The target is a helix-turn-helix protein from Paraburkholderia, possibly just one domain of it: MLGRALAKARIESGRTQEQVANHLGVDTQTISRQERGTNWPTLSRLIEFSDLYEIPVVTLLTPPSPETGLIGKLNEQLNNLDKEDRTLALHLMSDVCARLVKARTQRKR

The starting binder is an antibody Fv, numbered sequentially along each chain: VH: EVQLVQSGPELKKPGASVKVSCKASGYIFEDDAINWVRQAPGQGLEWMGWINAADGEPTYADDFKGRFVFSLDTSVSTAYLQISSLKAEDTAVYYCERHPPGSNWGQGTLVTVSS VL: DIQVTQSPSSLSASVGDRVTITCITSTDIKDFLNWYQQKPGKVPKLLISGATSLQPGVPSRFSGSGSGTDFTLTISSLQPEDVATYYCLQGRKPPLTFGQGTKVEIK

Backbone model:
């Protein structure tokens, strides 16, 4: 599922597996295996794919399910923003999530 | 060593159907998509759409939604273009191309539709 | 849909001349532009991918430049074997869009 989403995004971006591998500093087989689902990318690598393909990370993680659901609705809202505002929204969300995680860890003290 | 080999020329009457094949070799067929490109006599190149070889999902340009159907047989690494209800204006050379490309075009299939 | 305007539609030049062909797109396509060469009676051949990347086996007299909306294919010294029609293709977003083509001839 994630692998097919990666392959689809790469194909739509017009990039070969070799071009992506060269950009990321890995061999072509690494890209091929991640797209076939035999190896899982790290979160850091997934963010690099998102940046390279100019596709939100949430789009790569969204199952090929109906347009209903929280992630689908969030994606629609992000797609209504231009690229700069979308990047800002993701940075703010990341900061909020990080603060919420810290708050929960501190409550367990 | 990537090669795309297409089926031979077709002569058809209006209203008939035709199925063009494009057999791929030299790469992992399921990794990429296959473009279909039309070139009418004396005209430029026209993108018809592509089919994703991993899942068989086609994408069609607007002018090619309807009578034009892309399909695959992954067991023999082959893509197909089927055209139904043929019209004289369908007379053209039809190319397959690996997408995203290197220099990998099929040799083209001339489809001639005349009464 | 992304419009692609290729110019000129034809040109005639002498052997050794510098030739330029341009493609302008209706929206920013970054570097997602390919250049193809089609010699008379032959299949198209990819010359340049990603606006600037020369394909293996393509003579170094061919080069591509540009990004965003303005792209140029340059032949630094035209040779007799370069007689062909040249097409650009925007590959940023489906539907993919070919330019109308540029027919290059020798005077």
């Amino acid at each position: 599922m994630l692998g097919r989403a990666l392959a689809k995004a790469r194909i739509e971006s017009g990039r070969t597996q070799e071009q992506v591998a060269n950009h990321l500093g890995v061999d072509t087989q690494t890209i091929s295996r991640q797209e076939r689902g035999t190896n899982w990318p790290t979160l850091s690598r997934l963010i690099e794919f998102s940046d390279l393909y100019e596709i939100p990370v949430v789009t790569l993680l969204t199952p090929p399910s109906p347009e209903t659901g929280l992630i689908g609705k969030l994606n629609e809202q992000l797609n209504n923003l231009d690229k700069e505002d979308r990047t800002l929204a993701l940075h703010l969300m990341s900061d909020v999530c990080a603060r919420l995680v810290k708050a929960r860890t501190q409550r367990k003290r | 060593e990537v090669q795309l080999v297409q089926s031979g020329p077709e002569l058809k009457k209006p209203g008939a159907s035709v199925k063009v094949s494009c057999k791929a070799s030299g790469y992992i067929f399921e990794d990429d998509a296959i473009n279909w490109v039309r070139q009418a006599p004396g005209q430029g190149l026209e993108w018809m759409g592509w089919i994703n070889a991993a899942d068989g999902e086609p994408t069609y340009a607007d002018d090619f939604k309807g009578r034009f159907v892309f399909s695959l047989d992954t067991s023999v690494s082959t893509a197909y273009l089927q055209i139904s209800s043929l019209k004289a204006e369908d007379t053209a050379v039809y190319y397959c191309e690996r997408h995203p490309p290197g220099s990998n075009w099929g040799q083209g299939t001339l489809v001639t539709v005349s009464s | 849909d992304i419009q692609v305007t290729q110019s000129p539609s034809s040109l005639s030049a002498s052997v050794g001349d510098r030739v330029t062909i341009t493609c302008i797109t209706s929206t920013d396509i970054k570097d997602f532009l390919n250049w193809y060469q089609q010699k008379p009676g032959k299949v198209p051949k990819l010359l340049i991918s990603g606006a600037t990347s020369l394909q293996p086996g393509v003579p170094s007299r061919f080069s591509g430049s540009g990004s965003g909306t303005d792209f140029t294919l340059t032949i630094s010294s035209l040779q007799p074997e370069d007689v062909a029609t040249y097409y650009c293709l925007q590959g940023r977003k489906p539907p993919l869009t070919f330019g109308q083509g540029t027919k290059v001839e020798i005077k």

The site centres on the target helix running from R4 to S13, the G14–T16 loop after it, and nearby Q17 and E54. Heavy-chain CDR-H1 meets target R10 and Q17, CDR-H2 meets K8, I11 and E12, and CDR-H3 lies against I11 and the loop. Light-chain F32 rests on target S13 and R15, while light-chain K30 and R92 pair with target E54. All structures and effects on binding described here come from computation, not experiment.

## Trial 1: position 101

The replacement is heavy-chain P101S, at a CDR-H3 proline with no consistent target contact.

The variant scores above the starting design and becomes the running best. The serine only grazes target T16, and heavy-chain H99 loses its packing against target I11, so the contacts do not explain the gain. Removing the proline may let the loop relax.

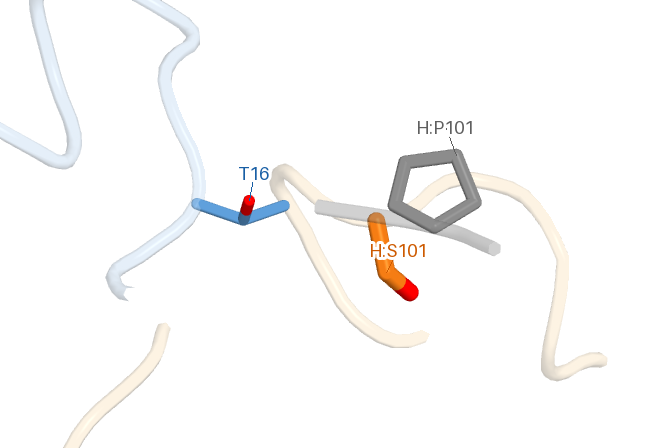
Heavy-chain P101S with target T16, showing the old side chain in gray, the new one in orange and the target in blue. Only one of the repeated predictions is pictured each time, with dashes for its possible hydrogen bonds; the description keeps to bonds found in a majority of the models.

## Trial 2: position 57

Heavy-chain E57D shortens a CDR-H2 acid that forms a salt bridge with target K8.

Predicted affinity is essentially unchanged, and the running best stays. Aspartate makes the same bridge, presumably because the flexible lysine can reach either acid.

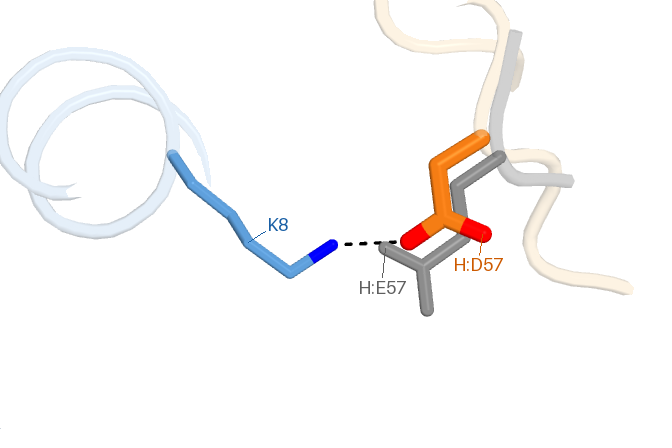
Heavy-chain E57D with target K8.

## Trial 3: across both chains

Heavy-chain D32F, N52D and S101D come with light-chain K30R. D32 forms a salt bridge with target R10, N52 brushes target K8 and I11, and S101 grazes target T16. K30 pairs with target E54, close to the like charge of target R15.

The set is predicted to destabilize the complex and is dropped. Heavy-chain F32 gives up the bridge for a glancing contact with target I11, and heavy-chain W50 loses its packing there. Heavy-chain D52 pairs with target K8 but sits near acidic E12. The other two replacements preserve their contacts, which points tentatively to positions 32 and 52.

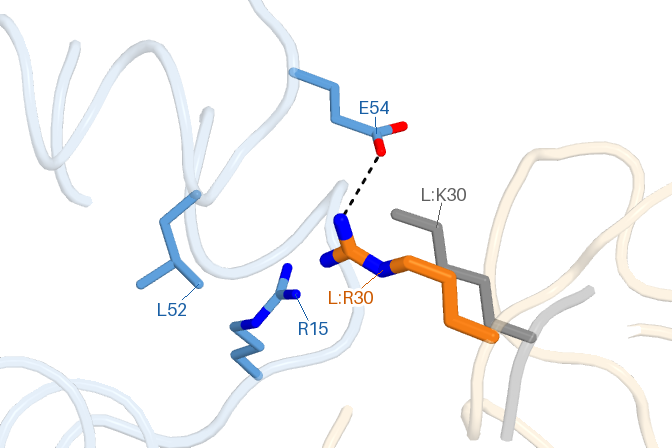
Light-chain K30R with target R15, L52 and E54.

## Trial 4: position 30

Light-chain K30R now comes alone, at the CDR-L1 lysine near target E54 and R15.

It scores level with the running best and is not kept. Arginine retains both the salt bridge and the nearby like charge, so the two bases appear interchangeable. Small contact shifts in the heavy chain bring no net benefit.

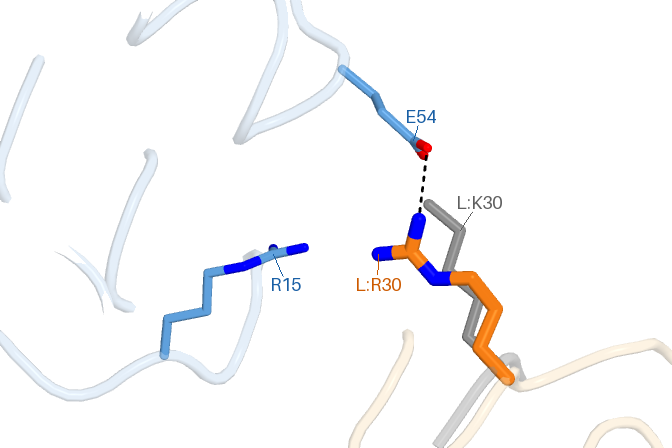
Light-chain K30R with target R15 and E54.

## Trial 5: CDR-H1, CDR-H3 and CDR-L1

Heavy-chain D31H, P100Y and S101T join light-chain K30R. D31 makes a backbone hydrogen bond with target R10, and both hydrogen-bonds to and lies against target Q17. P100 covers target G14, R15 and T16, S101 skims T16, and K30 pairs with target E54.

Predicted affinity decreases sharply, and the variant is discarded. It cannot be placed reliably on the target, so its contacts are unknown. Disturbing heavy-chain D31 and P100 together may be too costly, but neither is isolated.

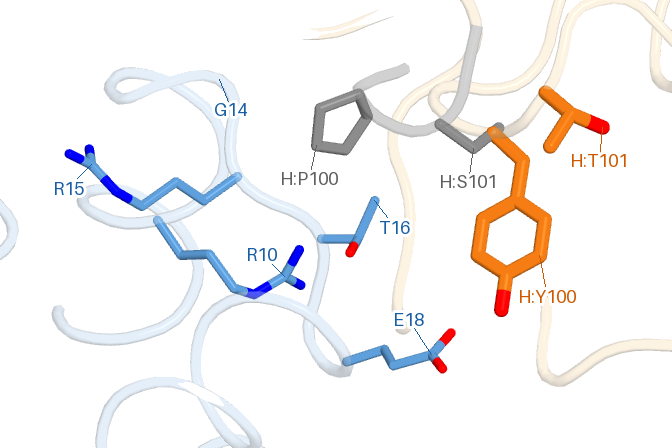
Heavy-chain P100Y and S101T with target R10, G14, R15, T16 and E18, the variant overlaid on the earlier design's pose.

## Trial 6: position 31

Heavy-chain D31Y puts an aromatic ring in place of the aspartate bonded to target R10 and Q17.

The variant scores below the running best, which stands. Tyrosine keeps the backbone bond to R10, lies against target Q17 and R36, and hydrogen-bonds to target S32 and R36. However, the hydrogen bond to Q17 goes, as does a negative charge in an arginine-rich neighbourhood. These may be worth more than the added contacts.

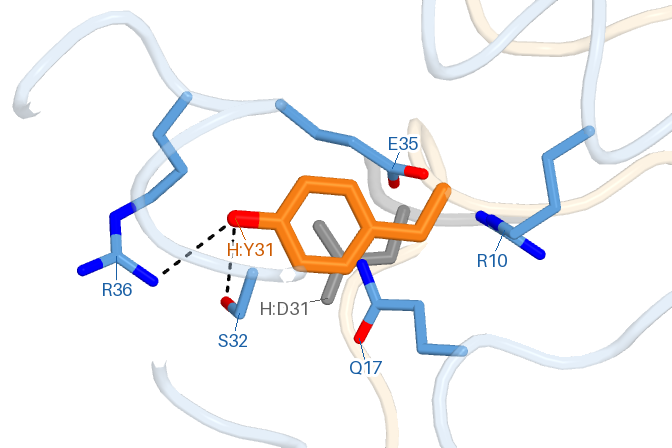
Heavy-chain D31Y with target R10, Q17, S32, E35 and R36.

## Trial 7: position 101 again

Heavy-chain S101D adds a charge where serine just reaches target T16.

Predicted affinity hardly moves, so serine stays. Aspartate touches T16 just as lightly, while heavy-chain P100 loses its packing there. The charge seems to find no partner at this peripheral position.

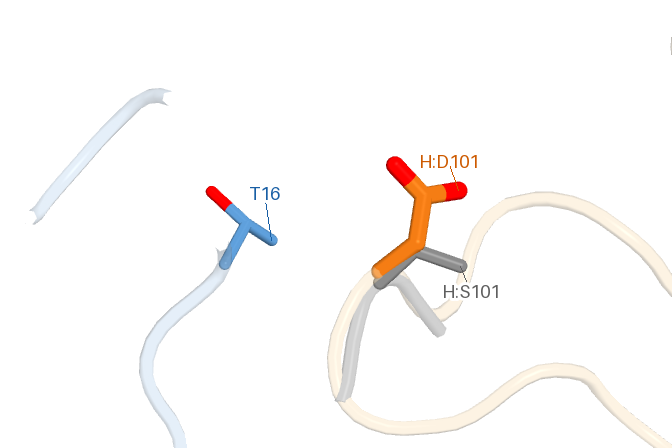
Heavy-chain S101D with target T16.

## Trial 8: the heavy-chain loops

The replacements are heavy-chain D31W, W50M, D55W and S101Y. On the target, D31 bonds to R10 and Q17, W50 lies against I11 and E12, D55 rests on R4, and S101 brushes T16.

This combination is predicted to destabilize the complex severely and is dropped. No dependable binding geometry emerges. Adding three bulky rings while removing the tryptophan against the target helix could spoil the fit in several ways.

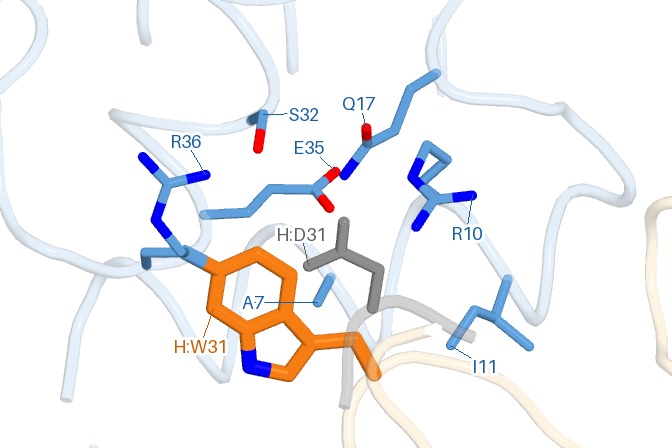
Heavy-chain D31W with target A7, R10, I11, Q17, S32, E35 and R36.

## Trial 9: charged positions and residue 101

Heavy-chain D55S, E57Y and S101P accompany light-chain K30N. D55 rests on target R4, E57 and K30 form salt bridges with target K8 and E54 respectively, and S101 grazes target T16.

The variant scores far below the running best and is set aside. Its placement is too uncertain to read contacts from. Removing charges on both sides of the site is a plausible cause, and the serine gained in trial 1 is also undone.

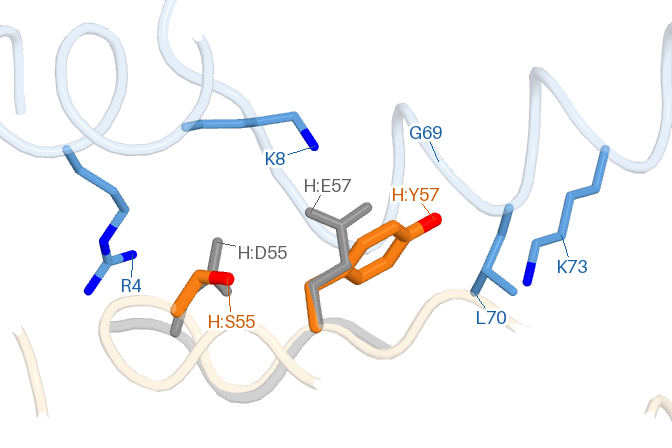
Heavy-chain E57Y and D55S with target R4, K8, G69, L70 and K73, the variant overlaid on the earlier design's pose.

## Trial 10: CDR-H2 and both third loops

Heavy-chain E57Y and P100L come with light-chain G91Y. E57 pairs with target K8, P100 covers target G14–T16, and G91 lightly contacts target S13 and G14.

Predicted affinity decreases, leaving the running best in place. Heavy-chain L100 covers the same loop residues and light-chain Y91 settles against target G14, but heavy-chain Y57 finds no lasting contact. The lost salt bridge is the most visible explanation, though losing the proline's rigidity could also matter.

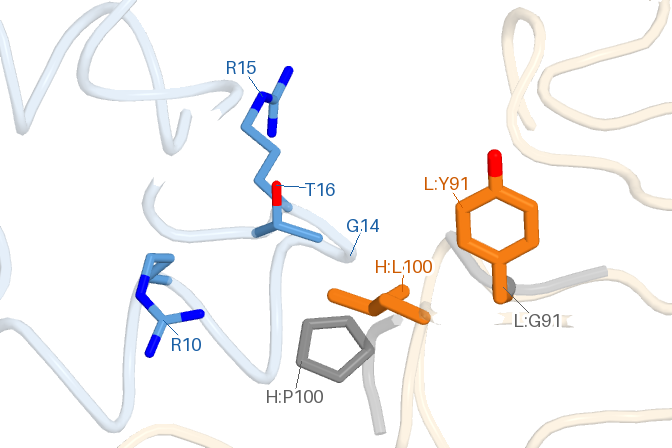
Heavy-chain P100L and light-chain G91Y with target R10, G14, R15 and T16.

## Trial 11: positions 55, 100 and 92

Heavy-chain D55N and P100A are combined with light-chain R92F. D55 touches target R4, P100 lies along target G14–T16, and R92 forms a salt bridge with target E54.

The score falls far below that of the running best, and nothing is kept. The model finds no trustworthy arrangement of the complex. Phenylalanine cannot make the salt bridge and alanine offers the loop less surface, but their shares of the loss are unknown.

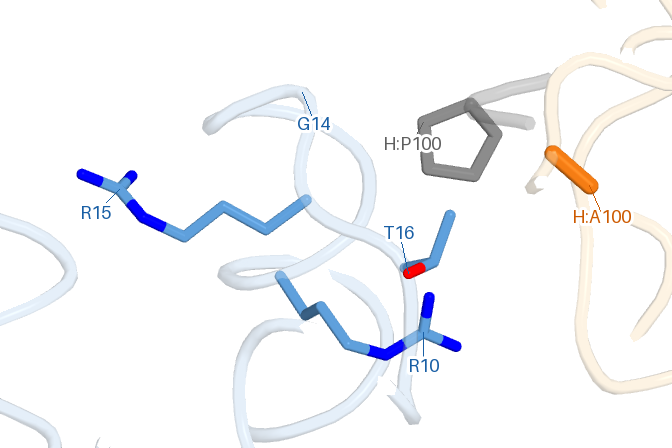
Heavy-chain P100A with target R10, G14, R15 and T16, the variant overlaid on the earlier design's pose.

## Trial 12: CDR-H2 and CDR-L3

Heavy-chain E57D joins light-chain G91Y and K93R. E57 pairs with target K8, G91 skims target S13 and G14, and K93 has no regular target contact.

The set is predicted to stabilize the complex, and all three replacements enter the running best. Heavy-chain D57 keeps the bridge, light-chain Y91 lies against target G14, and light-chain R93 makes no lasting contact. Glycine leaves exposed backbone that a flat ring can cover, so Y91 is a plausible contributor. It is not isolated, however, and it also featured in the lower-scoring trial 10, where the K8 bridge was lost.

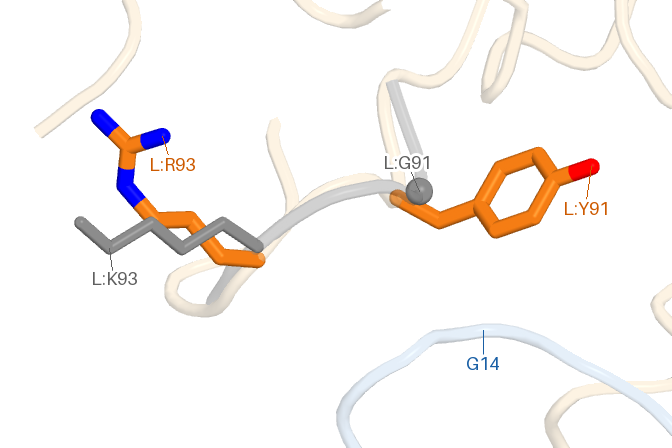
Light-chain G91Y and K93R with target G14.

## Trial 13: the heavy-chain loops again

The replacements are heavy-chain D32S, A54V, H99Y and S101D. On the target, D32 pairs with R10, A54 grazes R4, H99 hydrogen-bonds to the I11 backbone, and S101 brushes T16.

Predicted affinity increases, and this variant becomes the running best. Heavy-chain V54 nestles against target R4 and A7, and heavy-chain Y99 against target I11 and G14. Heavy-chain S32 and D101 only graze target I11 and T16, respectively. Nearby, heavy-chain N52 gains packing against target I11 as W50 loses it, D55 leans on target K8, and D31 comes near the like charge of target E35.

Better nonpolar packing may outweigh the lost salt bridge and hydrogen bond, though no single replacement can take the credit. Evidently the R10 bridge, also lost in trial 3, is dispensable in this setting.

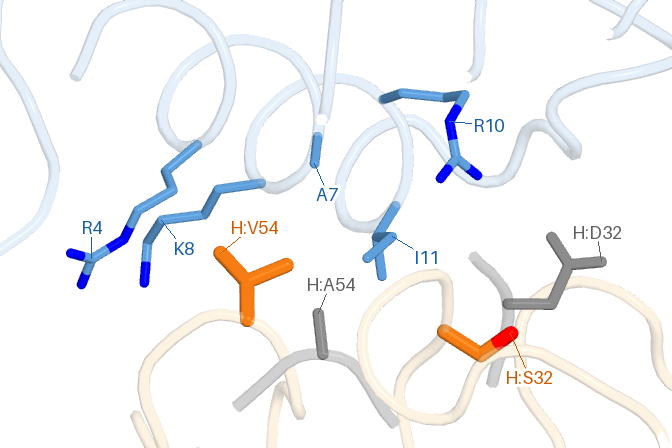
Heavy-chain A54V and D32S with target R4, A7, K8, R10 and I11.

## Trial 14: position 54

Heavy-chain V54L lengthens the side chain lying against target R4 and A7.

The variant scores below the running best, so valine stays. Leucine keeps R4 but loses A7, while heavy-chain N52 and D55 lose their packing against target I11 and K8. The longer side chain probably holds CDR-H2 off the helix.

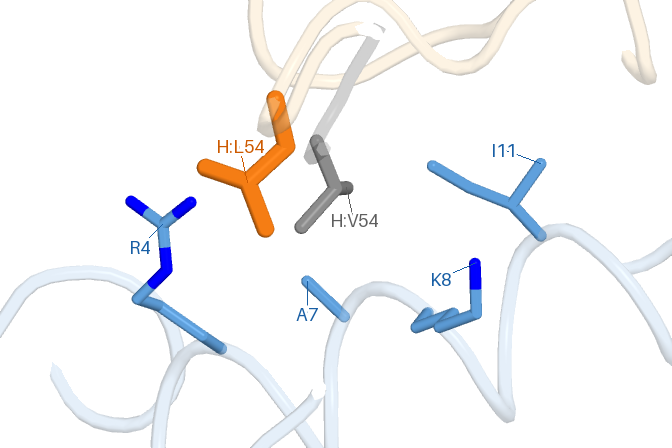
Heavy-chain V54L with target R4, A7, K8 and I11.

## Trial 15: position 32

Heavy-chain S32L replaces the serine that brushes target I11.

Leucine is predicted to destabilize the complex and is not kept. It only skims target R10 and I11, and neighbouring heavy-chain D31 loses its hydrogen bond to target Q17. As perhaps with phenylalanine in trial 3, hydrophobic bulk here seems to unsettle its neighbours without packing well itself.

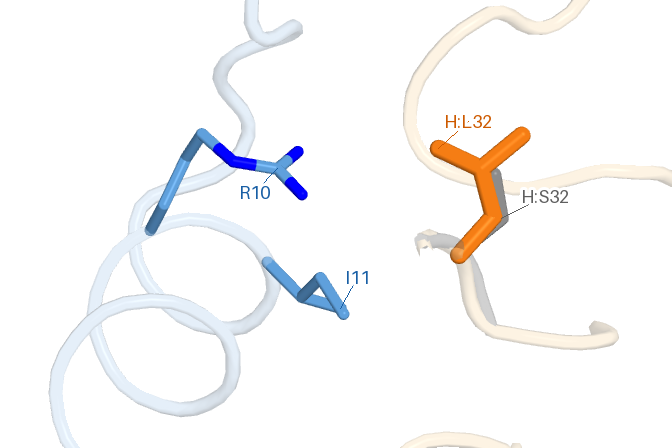
Heavy-chain S32L with target R10 and I11.

## What the target wants

The best design overall comes from trial 13. It carries heavy-chain D32S, A54V, E57D, H99Y and P101D with light-chain G91Y and K93R, and scores far above the start, with moderate confidence in its modelled interface.

Its sequence is: VH: EVQLVQSGPELKKPGASVKVSCKASGYIFEDSAINWVRQAPGQGLEWMGWINAVDGDPTYADDFKGRFVFSLDTSVSTAYLQISSLKAEDTAVYYCERYPDGSNWGQGTLVTVSS VL: DIQVTQSPSSLSASVGDRVTITCITSTDIKDFLNWYQQKPGKVPKLLISGATSLQPGVPSRFSGSGSGTDFTLTISSLQPEDVATYYCLQYRRPPLTFGQGTKVEIK

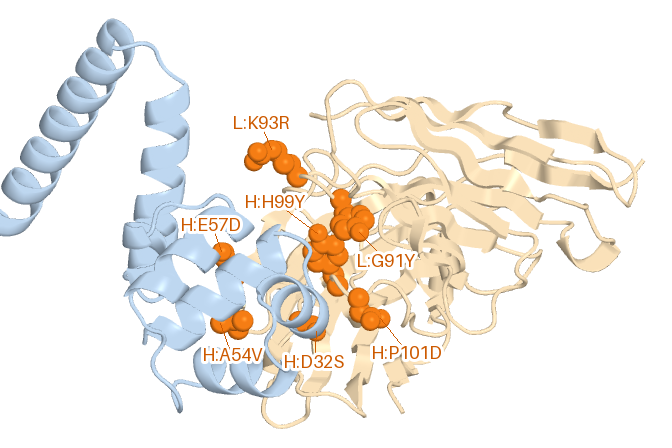
The final complex, with the target in pale blue, the binder in pale orange and side chains that differ from the start as orange spheres.

The predictions favor close packing over target I11 and the G14–T16 loop, supplied here by heavy-chain N52, Y99 and P100 and light-chain F32 and Y91, with heavy-chain W50 against target E12. A compact valine at heavy-chain 54 suits target R4 and A7. Around this core, they favor complementary charges: acids at heavy-chain 55 and 57 for target K8, and bases at light-chain 30 and 92 for target E54. Heavy-chain D31 supplies hydrogen bonds to target R10 and Q17, while heavy-chain 101 accepts serine or aspartate. Several of these preferences rest on grouped replacements or modelled contacts alone.

The predictions disfavor large hydrophobic residues at heavy-chain 32, leucine at heavy-chain 54, aromatics at heavy-chain 31, and combinations that replace heavy-chain P100 or remove salt bridges to target K8 or E54.